# Minibinder mutations against an ArsR family regulator

The target was an ArsR family transcriptional regulator from a Bacteroidota bacterium.

Target sequence: METNFAIQIKNPTKRAIIRYLKKHKTSYLGEILKSLSLSYSKGYKYMEELKSEGLVENRLSPPKYNLVE

Starting binder: NEEEEEESEEEEEEMRRMDRVFRKIRRQLRKALKSGDYTKAYEIVKKYIKENPKYTGLIIQFASDVIYEFLEEAAEAQ

Here is the predicted structure of the unmutated complex.
């Protein structure tokens, strides 16, 4: 049994982003930010961190964010 | 991780600067898209990339979000 969540995510905003993407599957960044009341720069910072941690990606066409399976 | 307040303060100032840039891009880009001036829309994005080359990828992604949001709104209004 693999539990990546137990190891990696203490930040409540990152957890909220992951919950949002679990529910919605894919989303544009603006939709995530509106739902979570985040500024664009903070949202990009968190998403960049989540991408570097291997948890999200935005390689779809159109380039919506999704969790890395 | 939580012990880097000086870097956090400089990072926050840079984030506020970029938030101002994003608001300008959104406003200008939506105006060009509403008028159907797609050459202007392209020039707006190119201008802000030239002024902020460190943030090229983020600006492209933000502009893409604005364009897709606009197109979805236009399709729903029709």
């Amino acid at each position: 049994m693999e539990t990546n969540f137990a190891i990696q995510i203490k930040n409540p905003t990152k957890r909220a982003i992951i919950r949002y993407l679990k529910k919605h599957k894919t989303s544009y960044l603006g939709e995530i930010l509106k739902s979570l009341s985040l500024s664009y720069s903070k949202g990009y910072k968190y998403m960049e961190e989540l991408k570097s941690e291997g948890l999200v990606e935005n390689r779809l066409s159109p380039p919506k964010y999704n969790l890395v399976e | 991780n939580e012990e880097e307040e000086e870097e956090s303060e400089e990072e926050e100032e840079e984030m506020r600067r970029m938030d101002r840039v994003f608001r300008k891009i959104r406003r200008q880009l939506r105006k060009a898209l509403k008028s159907g001036d797609y050459t202007k829309a392209y020039e707006i994005v190119k201008k802000y990339i030239k002024e902020n080359p460190k943030y090229t990828g983020l600006i492209i992604q933000f502009a893409s979000d604005v364009i897709y949001e606009f197109l979805e709104e236009a399709a729903e209004a029709q």

All structures and binding outcomes here were computational predictions, and none was measured.

Mutant 1. Glu13Lys + Met15Leu + Phe22Leu scored above the starting design and became the incumbent. In the binder's first helix, position 13 had no steady contact either way. Leu15 kept methionine's packing on target Ser41 but not on Lys42 or Lys45, while Leu22 lay against target Tyr40 as phenylalanine had. Binder Leu58 and Asp65 also reached Tyr40, so the helices may have settled better around that ring, though no single mutation could be credited.

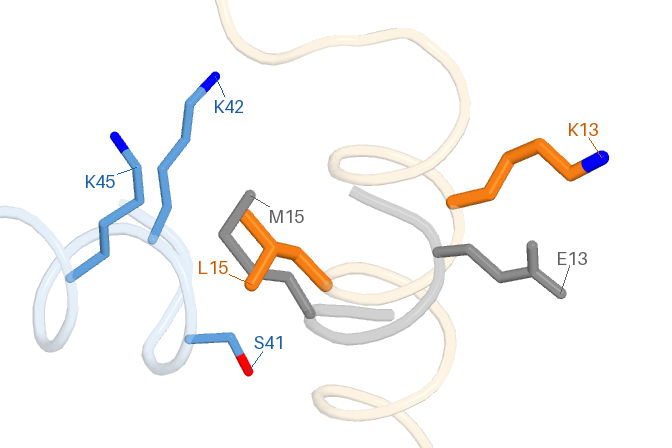
Met15Leu and Glu13Lys with target Ser41, Lys42 and Lys45, showing old side chains in gray, new ones in orange and target residues in blue. Only one of the repeated predictions is pictured each time, with dashes for its possible hydrogen bonds; a bond that most other predictions lack is treated as absent in the text.

Mutant 2. Phe62Glu was predicted to be strongly deleterious. Phe62, in the binder's third helix, had packed against target Tyr40, and with glutamate there the binder could not be placed reliably. A charged carboxylate was probably a poor substitute for a nonpolar ring beside that tyrosine.

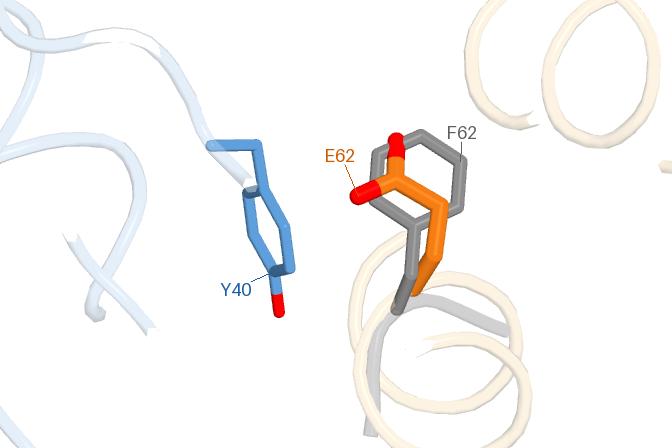
Phe62Glu, overlaid on the earlier design's pose, with target Tyr40.

Mutant 3. Glu7Phe + Leu58Met + Tyr68His gave a large predicted gain, and all three were carried forward. In the binder's N-terminal loop, Phe7 traded a salt bridge with target Lys45 for packing against Lys42, Lys45 and Tyr46; the hydrocarbon stems of lysines can cradle an aromatic ring. In the third helix, Met58 kept target Ser41 and Tyr44 but lost Tyr40 in this model. His68 left the target's Pro62 and Pro63 to rest on Tyr28 and hydrogen-bond to Glu31. The share due to each mutation was unresolved.

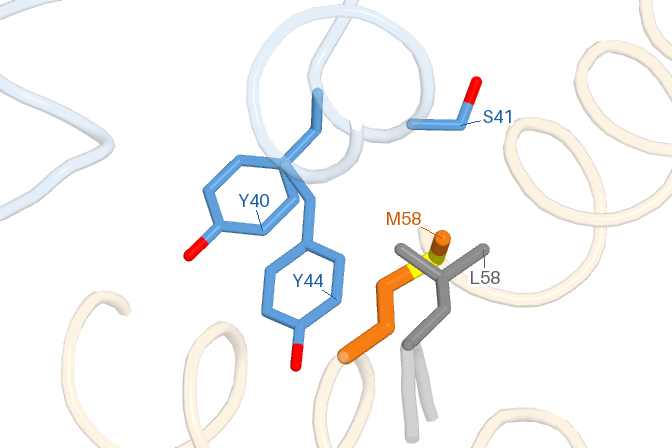
Leu58Met with target Tyr40, Ser41 and Tyr44.

Mutant 4. Ser64Tyr was a better predicted binder and replaced the incumbent. Serine at this third-helix position had touched only target Pro63, whereas tyrosine covered Pro62 as well. Aromatic faces pack well against proline rings, which plausibly explained the gain from this lone mutation.

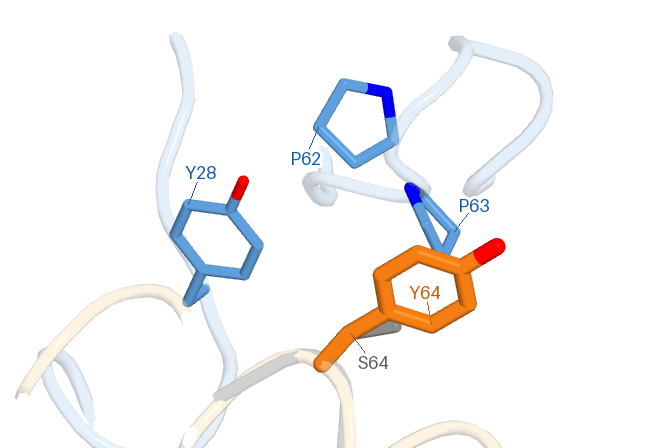
Ser64Tyr with target Tyr28, Pro62 and Pro63.

Mutant 5. Asp19Gly + Tyr64Ala + Glu72Asp scored far below the incumbent. Asp19, in the first helix, had hydrogen-bonded to target Ser39 and to both the side chain and backbone of Ser41; glycine kept none of this. Ala64 reached target Pro63 but not Pro62. Asp72, near the end of the third helix, brought a negative charge close to target Glu31. Any of the three could have contributed.

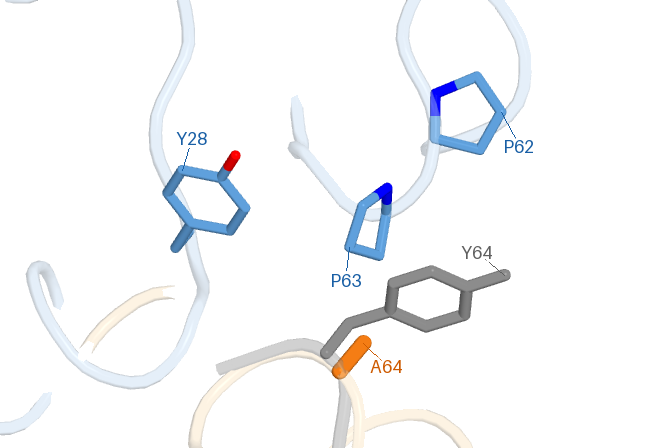
Tyr64Ala with target Tyr28, Pro62 and Pro63.

Mutant 6. Asn1Gln + Glu5Trp + Asp65Glu produced a large predicted loss. Position 1 stayed clear of the target, while Trp5 in the binder's loop added packing on target Tyr46 and Glu49. In the third helix, Glu65 retained aspartate's contacts with target Tyr28, Gly30 and Tyr40 and added a hydrogen bond to the Leu29 backbone. These contacts did not explain the loss, although rearranged hydrogen bonds at binder Gln61 and Phe62 hinted that the longer acid had shifted the helix.

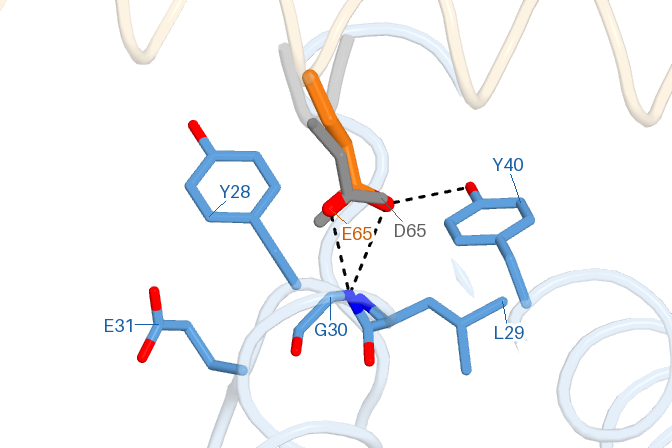
Asp65Glu with target Tyr28, Leu29, Gly30, Glu31 and Tyr40.

Mutant 7. Asp19Leu + Phe62Tyr + Tyr64Asp was far inferior by the score. The model offered no dependable binding arrangement, leaving only the old contacts to reason from. Leucine could not supply Asp19's hydrogen bonds to the target serines, tyrosine added a hydroxyl to the ring that had met target Tyr40, and aspartate replaced the aromatic cover of the target prolines with a charge.

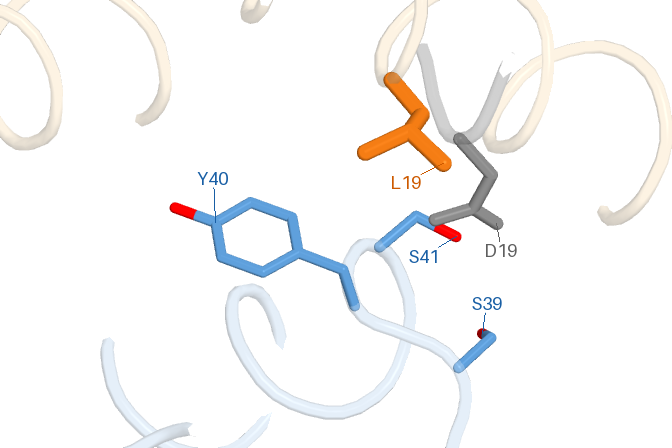
Asp19Leu with target Ser39, Tyr40 and Ser41.

Mutant 8. Asn1Leu + Tyr64Leu + Glu72Asp was a much poorer predicted binder. The previously free N-terminal residue now grazed target Pro12. Leu64 only brushed target Pro63, where tyrosine had covered both prolines, and Asp72 again approached target Glu31. Hydrophobicity alone seemed insufficient at position 64, though the accompanying mutations clouded that reading.

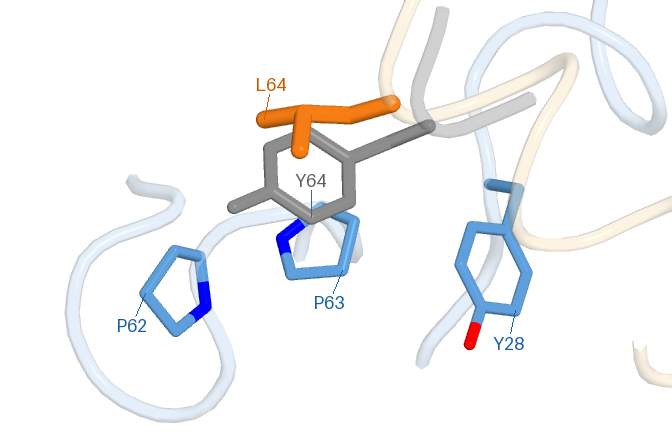
Tyr64Leu with target Tyr28, Pro62 and Pro63.

Mutant 9. Glu3Tyr + Asp19Val + Gly57Trp fell far below the incumbent by the score. No trustworthy pose emerged. Glu3 had only skimmed target Lys10 and Asn11, but valine removed the carboxylate that bound target Ser39 and Ser41. Gly57, in the third helix, had lain just within reach of target Tyr44, possibly leaving too little room for tryptophan.

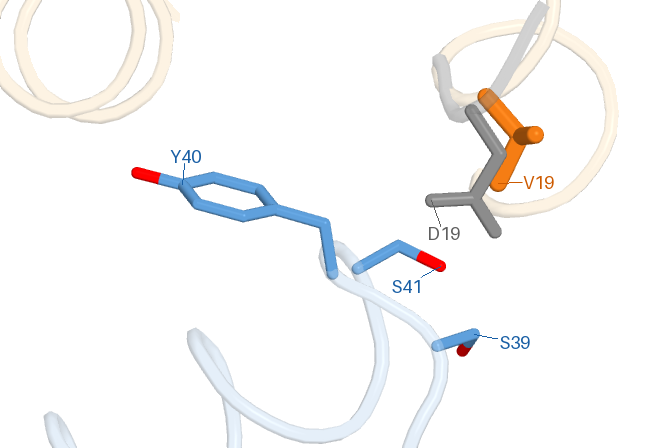
Asp19Val with target Ser39, Tyr40 and Ser41.

Mutant 10. Glu3His + Glu6Lys + Asp65Asn was predicted to be highly deleterious. His3 made no lasting contact. In the same loop, Lys6 gave up a hydrogen bond to target Asn11 and formed a salt bridge with Glu49, but sat near the like-charged Lys14. Asn65 kept the hydrogen bond to target Tyr40 while losing Tyr28 and the Gly30 backbone, and binder Gln61 lost hydrogen bonds too. A neutral amide may have held this site less well than a carboxylate.

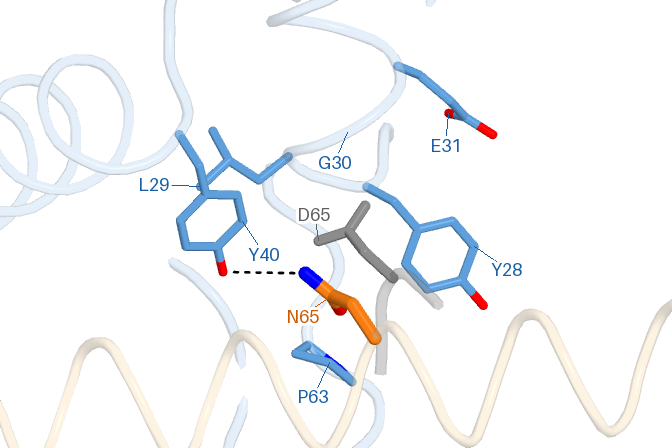
Asp65Asn with target Tyr28, Leu29, Gly30, Glu31, Tyr40 and Pro63.

Mutant 11. Phe62Met scored well below the incumbent, a large drop. Methionine preserved both the packing and the backbone hydrogen bond with target Tyr40, while binder Gln61 exchanged packing on target Pro63 for Leu29. Such modest changes hardly accounted for the result. Taken with Phe62Glu, it suggested that the flat, rigid ring mattered beyond simply being nonpolar.

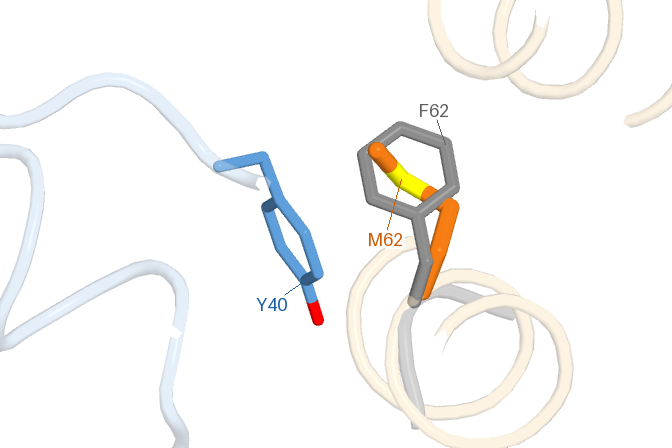
Phe62Met with target Tyr40.

Mutant 12. Glu3Asp + Glu69Phe + Glu72Asp was inferior to the incumbent by the score. Position 3 went from a glancing contact to a backbone hydrogen bond with target Asn11. In the third helix, Glu69 had just reached target Lys34, whereas Phe69 packed on Gly30 and Glu31. Repulsion between Asp72 and target Glu31 may have offset these additions, as might covering that acid with a nonpolar ring.

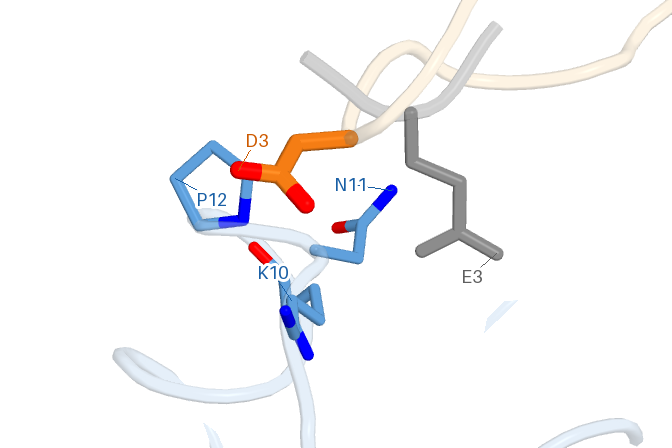
Glu3Asp with target Lys10, Asn11 and Pro12.

Mutant 13. Glu12Ser + His68Phe + Glu72Arg gave a predicted loss. Ser12, in the first helix, dropped a salt bridge with target Lys42. Phe68 kept target Tyr28 and added Pro62, but could not reproduce histidine's hydrogen bond to Glu31. New salt bridges, from binder Arg72 to target Glu31 and from binder Glu11 to target Lys45, apparently did not compensate.

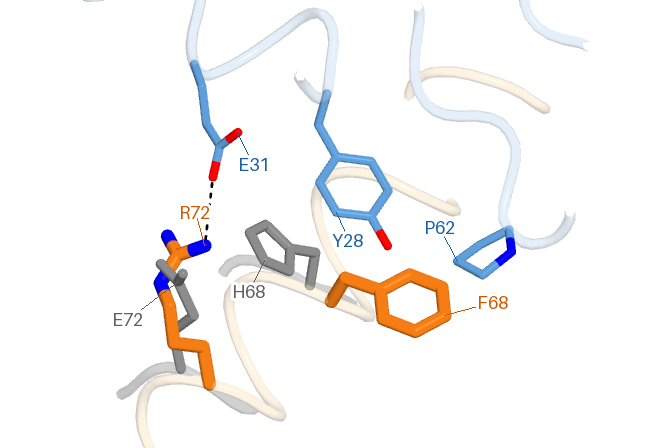
His68Phe and Glu72Arg with target Tyr28, Glu31 and Pro62.

Mutant 14. Glu3Ala + Glu6Ser + Met58Tyr was a far poorer predicted binder. Both shortened loop residues lost touch with the target, removing Glu6's hydrogen bond to Asn11. In the incumbent, Met58 had lain against target Tyr40, Ser41 and Tyr44; tyrosine kept only the last two. A bulky ring may have fitted there less well than a flexible chain, though this mutation was not tested alone.

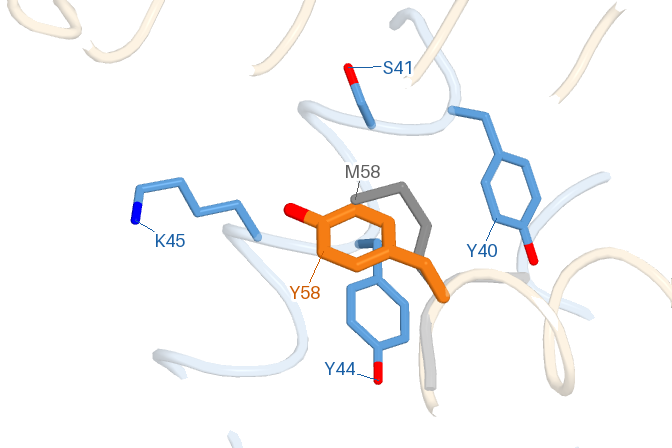
Met58Tyr with target Tyr40, Ser41, Tyr44 and Lys45.

Mutant 15. Glu6Asp + Asp65Val + Glu72Asp brought a steep predicted loss. Asp6 kept the hydrogen bond to target Asn11 and added one to Tyr46, and Asp72 had no steady partner this time. Val65 lost aspartate's hydrogen bonds to target Gly30 and Tyr40 and its packing on Tyr28, making it the likeliest cause. As with glutamate and asparagine at position 65, the hydrogen bonds of binder Gln61 were disturbed.

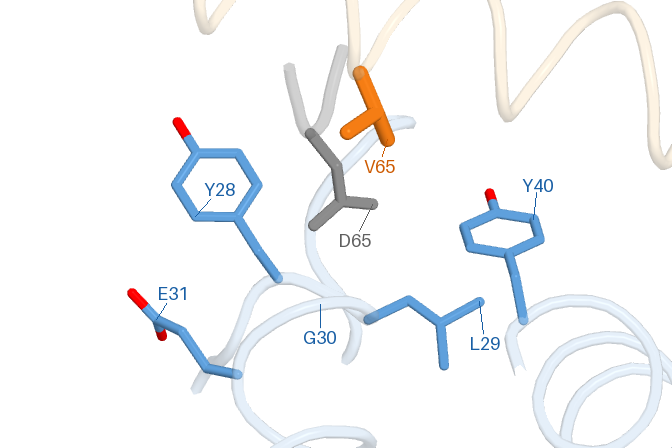
Asp65Val with target Tyr28, Leu29, Gly30, Glu31 and Tyr40.

Mutant 16. Glu6Gly + Lys34Arg + Thr56Ala was predicted to be neutral, and the incumbent stayed. Gly6 lost the hydrogen bond to target Asn11 and only grazed Tyr46. Binder positions 34 and 56, in the first and third helices, were out of contact before and after. The Glu6 hydrogen bond therefore looked dispensable, pointing suspicion at positions 65 and 58 in mutants 10 and 14.

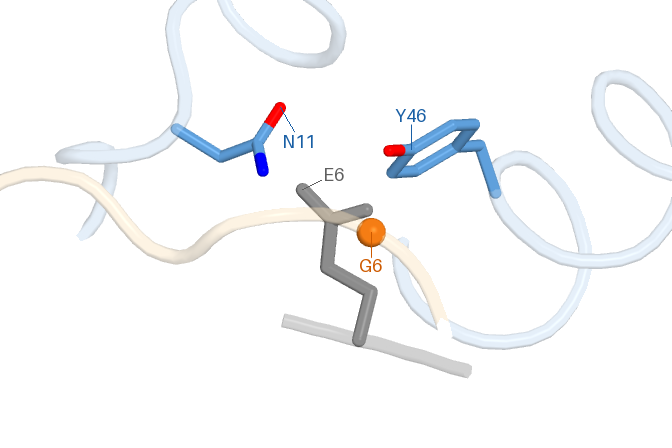
Glu6Gly with target Asn11 and Tyr46.

The best design was mutant 4, carrying Glu7Phe + Glu13Lys + Met15Leu + Phe22Leu + Leu58Met + Ser64Tyr + Tyr68His. It scored far above the starting design, with a confidently modelled interface.

Final binder: NEEEEEFSEEEEKELRRMDRVLRKIRRQLRKALKSGDYTKAYEIVKKYIKENPKYTGMIIQFAYDVIHEFLEEAAEAQ

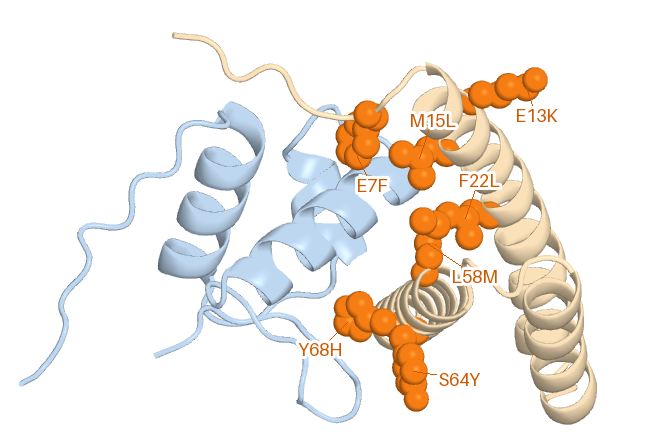
The final complex, with the target in pale blue, the binder in pale orange and side chains that differ from the start as orange spheres.

The predictions favored a binder that enclosed target Tyr40 with nonpolar side chains at positions 22, 58 and 62, and covered the target's Pro62 and Pro63 with an aromatic ring at 64. Binder Phe62 and Tyr64 had the clearest support, from single mutations. The best design also laid Phe7 and Leu15 against target Lys42 and Lys45, paired Glu12 with Lys42, and used His68 to meet both target Tyr28 and Glu31.

Around this packing, the predictions favored short acids: Asp19 for target Ser39 and Ser41, and Asp65 for target Tyr40 and the Gly30 backbone, with binder Gln61 bonding nearby to target Asn58 and Pro63. Every replacement of either aspartate accompanied a large predicted loss, though always alongside other mutations. Also disfavored were designs that gave up the rings at 62 or 64, put bulky aromatics at 57 or 58, or brought an acid close to target Glu31. Extra contacts from the N-terminal loop never rescued a design that had altered the core positions.